Interviewer: The target is the anti-sigma factor antagonist from Geodermatophilaceae: MQFDVERTTVLGRPALTVRGELDIATAPHLAEAFESQLSQQPQCLVVDLTDTTFMDSSGARQLARIARRAAADGVSLEVVCPSANRPVRLVVDLLDLRALVPIVESPSLTDDEVGP

The starting minibinder is: PWLRAFREFRRRYSPAEREAIAAAYNRPRYRSLSPEEEEELRREMREAREAGLDLEELADVLDSFVYREFRA

Computed backbone of the complex, before any changes:
Amino acid sequence: MQFDVERTTVLGRPALTVRGELDIATAPHLAEAFESQLSQQPQCLVVDLTDTTFMDSSGARQLARIARRAAADGVSLEVVCPSANRPVRLVVDLLDLRALVPIVESPSLTDDEVGP
Amino acid sequence: PWLRAFREFRRRYSPAEREAIAAAYNRPRYRSLSPEEEEELRREMREAREAGLDLEELADVLDSFVYREFRA
């Protein structure tokens, strides 16, 4: 399976959909796509890992850099990683990545959705 | 054991080398973890976090786990 980062839209928000393996060889491609999205000066961005098949420490470092940059630029960030995505969730848990990166189960809904 | 492995890993290899070693070995190892091995790794990572290690250091602890298994 080929690694890919695609510009998509998630619930009306600009998104980067990451497919394949996020590691030392591929993290620079995510970094490049992220910088390209930031050049559009978005108010929010989603990084969607639903179809990401694997992530290692290099991938986690890249996500942390993205989160720091989004916060510095005032960009609202969500990183979607469903709990069913066990390979990626393993690394998220092992590194306590939620402390640095806004990992969510699914994209946030609009204000019109049913509450809790 | 994680502290000794962590220190040796950082002493022996540069940051770029550590990342390359992790990339080479972690994918097969993550797929082969038994429930017992996964729990042990989670405990070691928790201990490292409680010791105040930052993300870069935690990544090295994680990556040194693979290194330790291949050296054993």

Designer: Every structure and binding effect we discuss is a computational prediction, not a measurement.

Interviewer: Would the first step, R27I, E38Y and L55R, hurt the binder's grip on the target?

Designer: Yes, predicted binding is far weaker, so the starting design remains our reference. Binder R27 forms salt bridges with target E21 and D23, E38 rests on target L90, and L55 sits among target L95, L97 and L100. The variant has no reliable placement. Removing salt bridges and putting a charge among leucines are both plausible costs.

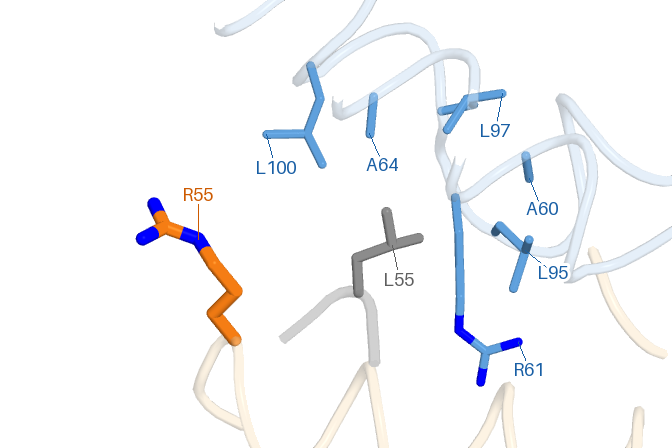
L55R laid onto the earlier design's pose near target L95, L97 and L100, with the old side chain gray, the new one orange and target residues blue. In every panel, a dashed line is a polar contact in that particular model; the description keeps to bonds found in a majority of the models.

Interviewer: Is R27K with E38L something I'd regret ordering, binding-wise?

Designer: Not really; predicted binding is about the same, and the reference stays. In the binder's second helix, K27 keeps arginine's salt bridges to target E21 and D23 and its contact with target F54. In the third helix, L38 still meets target L90. Both replacements appear able to do the old jobs.

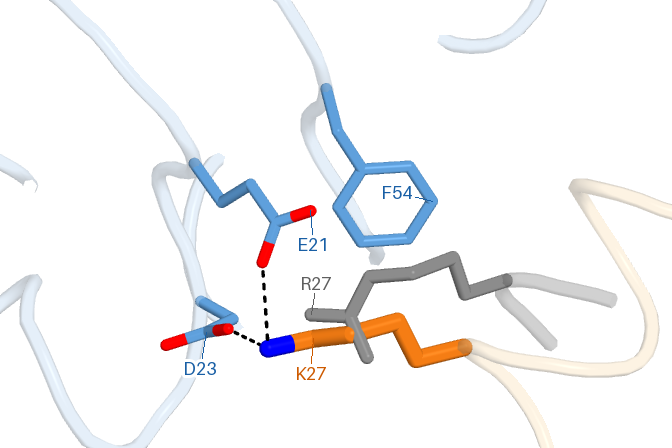
R27K beside target E21, D23 and F54.

Interviewer: What would you expect from applying N26A and L55F?

Designer: Expect stronger binding, probably; this becomes the reference. In the fourth helix, binder F55 keeps the contacts with target L95, L97 and L100 and also reaches target A60, R61 and A64. The larger ring seems to fill this mostly hydrophobic patch better. Binder position 26 only grazes the target before and after, so L55F is the likelier contributor, though it isn't isolated.

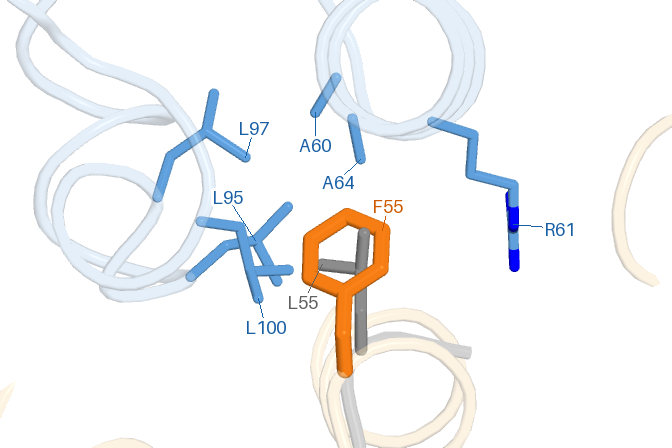
L55F among target A60, R61, A64, L95, L97 and L100.

Interviewer: Would R27G with L62I hurt the grip?

Designer: Yes, modelled binding weakens greatly, and neither is kept. Glycine at binder 27 loses the salt bridge to target E21 and hardly reaches target F54; it may also loosen the helix. Binder I62 still lies against target L94 and L95, so I suspect the glycine more.

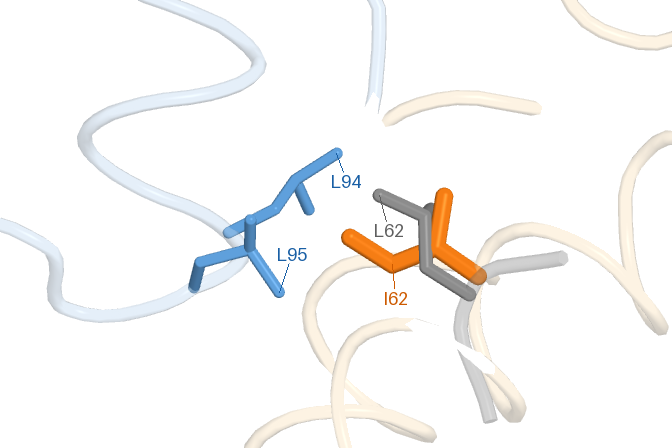
L62I next to target L94 and L95.

Interviewer: Would I regret ordering R49Y with A59Y?

Designer: Probably; predicted binding gets much worse, so the reference holds. Binder R49, in the third helix, hydrogen-bonds to the backbone of target L94 and lies against target D96. Binder A59 just brushes target S57, R61 and L95, where a tyrosine might not fit. With no dependable model of this complex, that remains a guess.

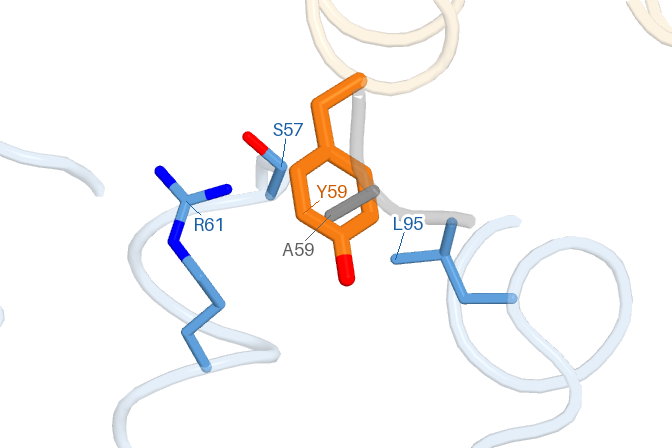
A59Y with target S57, R61 and L95.

Interviewer: What would you expect if R49Y came with M45V instead?

Designer: Expect much weaker binding, likely, so both are dropped. Binder Y49 trades the hydrogen bond to target L94's backbone for one to target D96. V45 still touches target L94, but binder L62 no longer does. The pair may disturb the fit around that leucine.

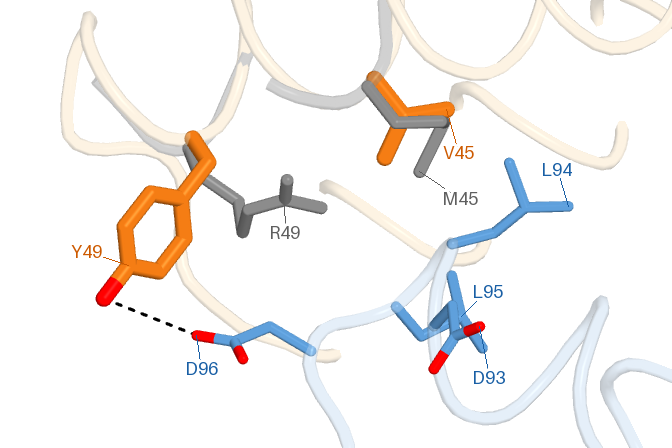
R49Y and M45V near target D93, L94, L95 and D96.

Interviewer: Would the E19R, A26G and D60E variant hurt binding?

Designer: Yes, severely, in the prediction, and the reference stays. Binder R19 loses glutamate's hydrogen bond to target S58 and most of its contact with target I24. E60 keeps its charge but loses the salt bridge to target R61, and G26 makes no lasting contact. Binder R27 also loses its hold on target E21 and F54. A positive charge near target R61 and a glycine within a helix could both contribute.

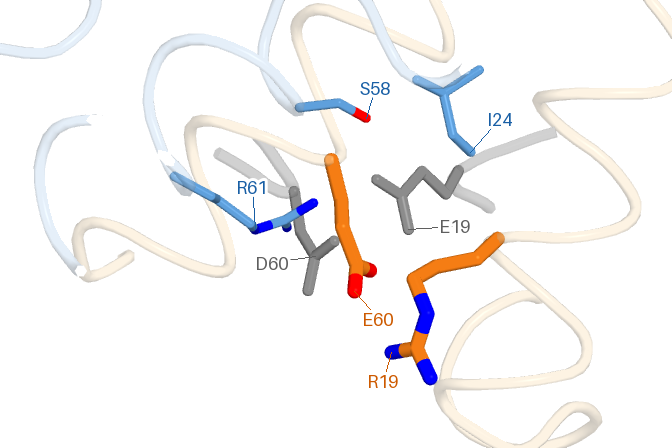
E19R and D60E with target I24, S58 and R61.

Interviewer: Is E19Y with L41Y an order I'd regret?

Designer: Probably; computed binding is far worse, and neither carries forward. Binder Y19 still meets target I24, and Y41 still meets target L94. But the hydrogen bond to target S58 goes, binder A23 leaves target I24, and binder D63 loses its salt bridge to target R61. The bulky rings may push neighboring contacts apart.

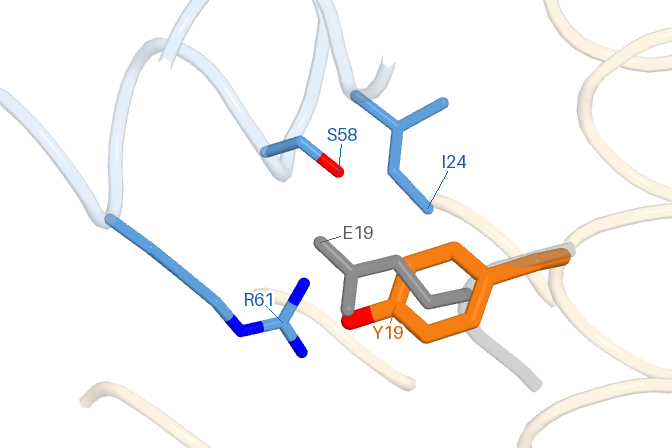
E19Y beside target I24, S58 and R61.

Interviewer: What should I expect from L41I, R49D and A59R?

Designer: Expect far weaker binding, so the reference is unchanged. The variant can't be placed with confidence, leaving only the old contacts to reason from. Binder D49 would bring a negative charge toward target D96, and R59 a positive one toward target R61, so both may be repelled. I41 could also alter the fit against target L94.

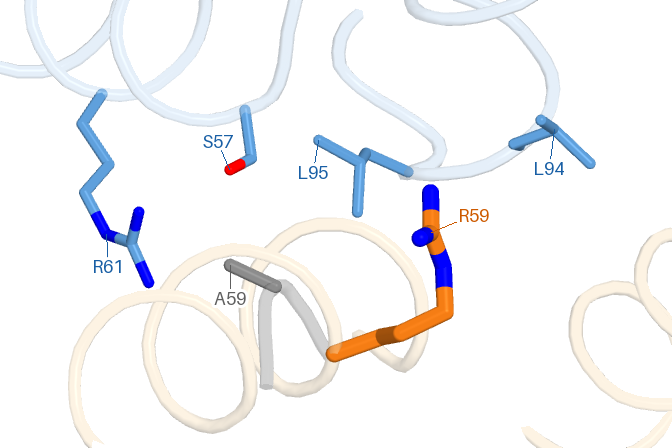
A59R laid onto the earlier design's pose near target S57, R61, L94 and L95.

Interviewer: Would E38L, R49K and D63N loosen the grip?

Designer: No, predicted binding should hold steady, and we keep the reference. Binder K49 stays against target D96, with its hydrogen bond moving to the backbone of target D93. N63 keeps the hydrogen bond to target S57 but gives up the salt bridge to target R61, as does binder D60. L38 only skims target L90, while binder L58 gains contact with target L95. The gains and losses seem to cancel.

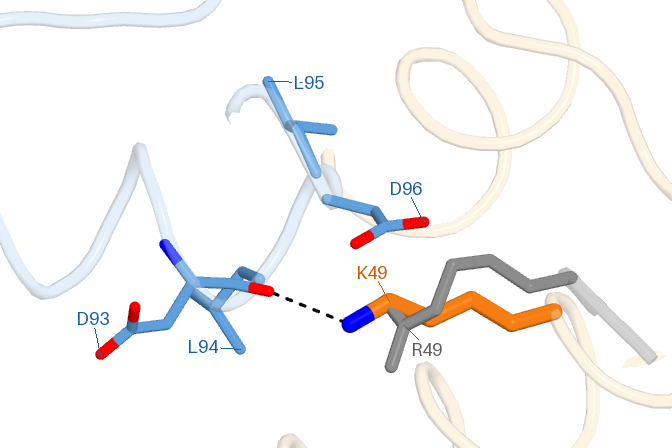
R49K with target D93, L94, L95 and D96.

Interviewer: Would I regret ordering F55V with L62G?

Designer: Probably; modelled binding falls sharply, and both are discarded. Binder F55 and L62 together cover target L94, L95, L97 and L100. Valine is much smaller than phenylalanine, and glycine has no side chain, so much of that hydrophobic cover presumably disappears. No trustworthy bound arrangement emerges to confirm it.

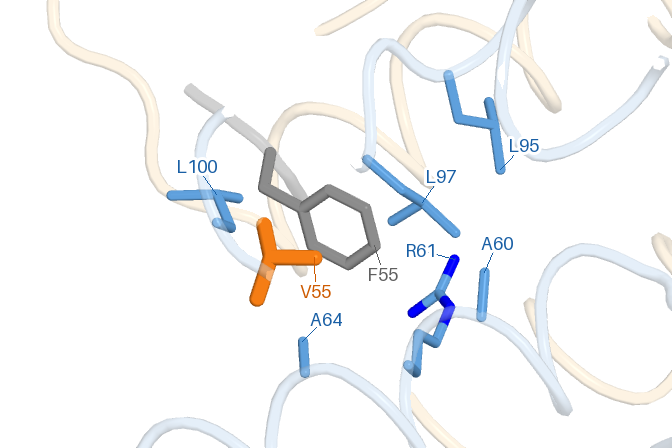
F55V among target A60, R61, A64, L95, L97 and L100.

Interviewer: What would you expect with Y30V and D63Q?

Designer: Expect much weaker binding, likely; the reference stands. Binder Y30, in the second helix, spans target F54, D56, L90 and V91, whereas valine reaches only L90. Binder Q63 loses both the hydrogen bond to target S57 and the salt bridge to target R61. Asparagine preserves that hydrogen bond, so glutamine may simply be too long.

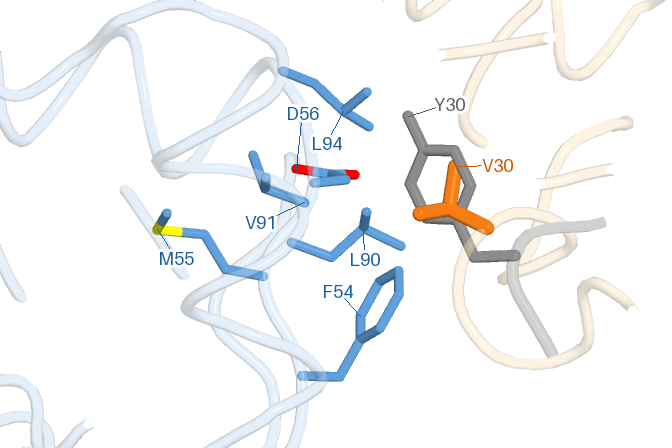
Y30V near target F54, D56, L90 and V91.

Interviewer: Would L3R, R49K and D63N hurt the binder's hold?

Designer: No, they are predicted to improve it, and all three enter the reference. Binder K49 forms a salt bridge with target D96, N63 keeps the hydrogen bond to target S57, and L58 gains target L95, although binder positions 60 and 63 lose their salt bridges to target R61. The earlier step with R49K and D63N differs only in having E38L instead of L3R. So adding R3, keeping E38, or both seem to matter. Position 3 has no stable target contact, so the contacts don't explain any benefit from it.

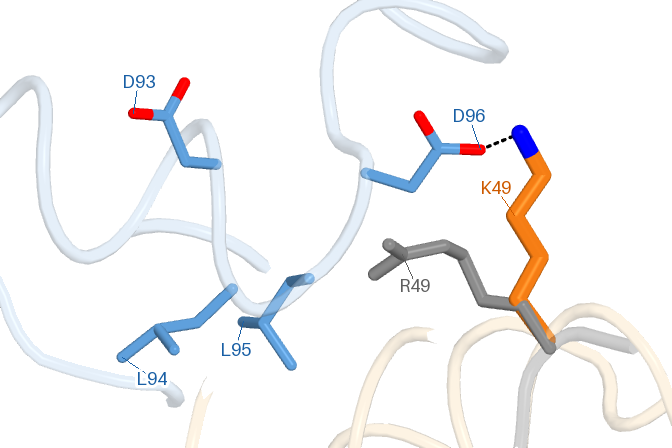
R49K beside target D93, L94, L95 and D96.

Interviewer: Is R27K with R29E something I'd regret?

Designer: Probably; predicted binding is far worse, so this pair is left out. Binder K27 keeps the salt bridges to target E21 and D23 but leaves target F54. Binder E19 and Y30 also lose their packing against target I24 and L90, respectively. Position 29 has no lasting target contact. Since K27 is tolerated alongside E38L, I suspect an indirect effect of reversing the charge at 29.

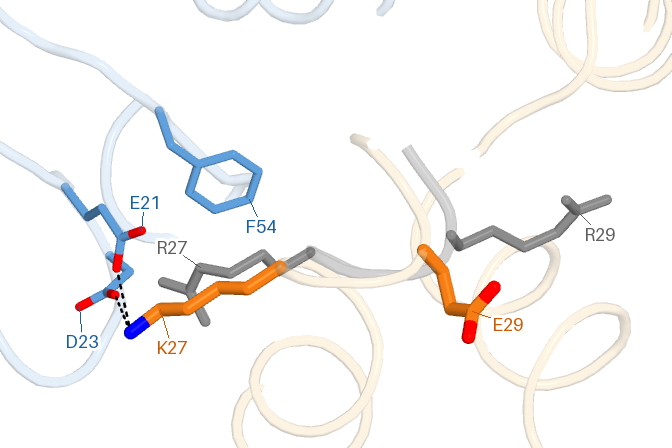
R27K and R29E with target E21, D23 and F54.

Interviewer: What would you expect if R27K came with P1G?

Designer: Expect stronger binding, probably, making this the new reference. Binder K27 lies against target E21 and F54 and keeps the salt bridge to E21, though not the one to target D23. Position 1, in a loop, makes no consistent target contact either way. The contacts don't explain the gain, and neither mutation can take the credit alone.

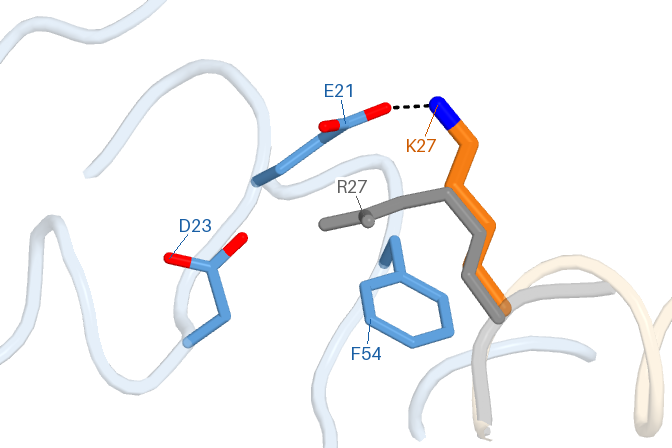
R27K near target E21, D23 and F54.

Interviewer: Would K27L with Y30W hurt the grip?

Designer: Yes, computed binding drops steeply, and the reference stays. Binder L27 still touches target F54 but can't form a salt bridge with target E21. W30 contacts target L94 in place of target F54, L90 and V91, suggesting that the larger ring doesn't fit where tyrosine sits.

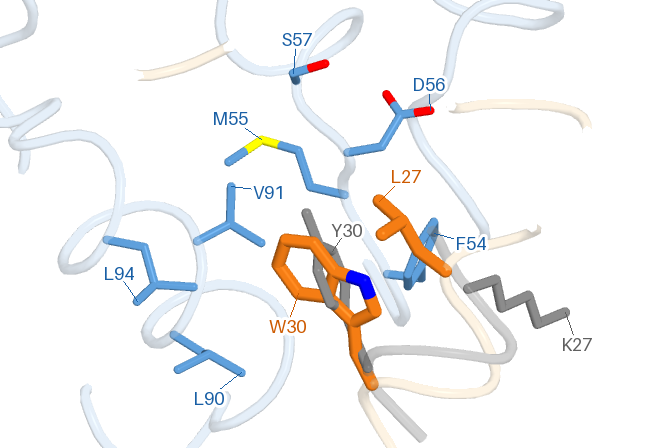
K27L and Y30W among target F54, L90, V91 and L94.

Interviewer: Would I regret ordering E19G with Y30F?

Designer: Probably; predicted binding gets worse, though less drastically, and neither is kept. Binder F30 retains target F54, L90 and V91, so those contacts appear to depend on the ring rather than the hydroxyl. G19 loses the salt bridge to target R61 and scarcely meets target I24, making it the likelier cause.

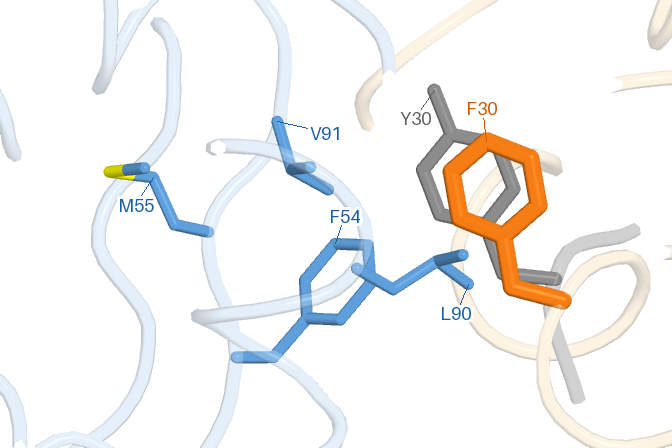
Y30F beside target F54, M55, L90 and V91.

Interviewer: What would you expect from A23G, K27N and Y30G?

Designer: Expect far weaker binding, so the reference holds. Binder G23 leaves target I24, N27 loses the salt bridge to target E21, and G30 gives up the ring's hydrophobic contacts. New contacts, such as binder P28 against target F54, apparently can't compensate. The glycines may also destabilize the second helix.

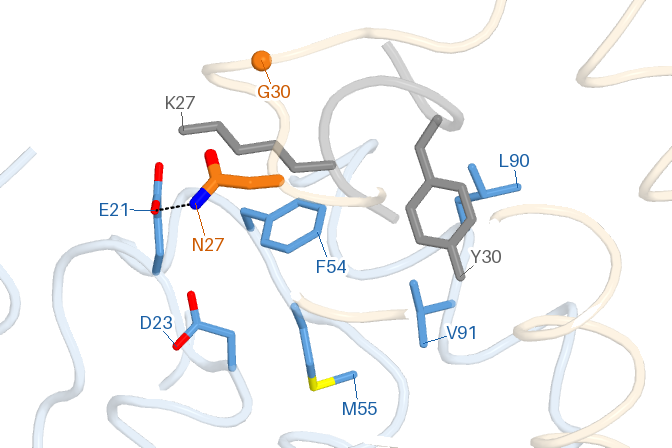
K27N and Y30G with target E21, D23, F54, L90 and V91.

Interviewer: Which design comes out best overall?

Designer: The current reference, carrying P1G, L3R, N26A, R27K, R49K, L55F and D63N. It is predicted to bind far better than the start, with a confidently modelled interface. Its sequence is: GWRRAFREFRRRYSPAEREAIAAAYAKPRYRSLSPEEEEELRREMREAKEAGLDFEELADVLNSFVYREFRA

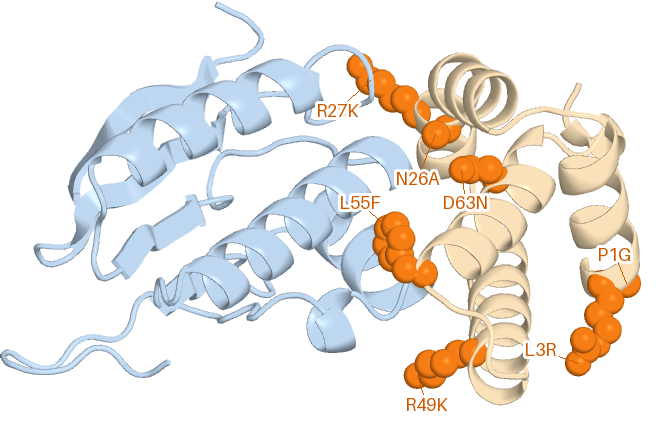
The whole final complex, with the target pale blue, the binder pale orange and side chains that differ from the start as orange spheres.

Interviewer: What does this target want from a binder?

Designer: The predictions favor hydrophobic cover for its leucines: a phenylalanine at binder 55 against target L95, L97 and L100, with binder L41, M45, L58 and L62 around target L94 and L95. They also favor a tyrosine-sized ring at binder 30, spanning target F54, L90 and V91.

Around that core, they favor matching charges: long, positive side chains at binder 27, 42 and 49, facing target E21, D93 and D96, and glutamates at binder 19 and 56, facing target R61. Asparagine or aspartate at binder 63 supplies the hydrogen bond to target S57, and alanine appears to suit binder 23 and 59.

Because the mutations come in groups, the warnings are inferences. The predictions disfavor glycine in the binder's interface helices, a small or charged residue at 55, bulk at 59, a much smaller or larger side chain at 30, and removing or reversing the charges at 19, 27 and 49.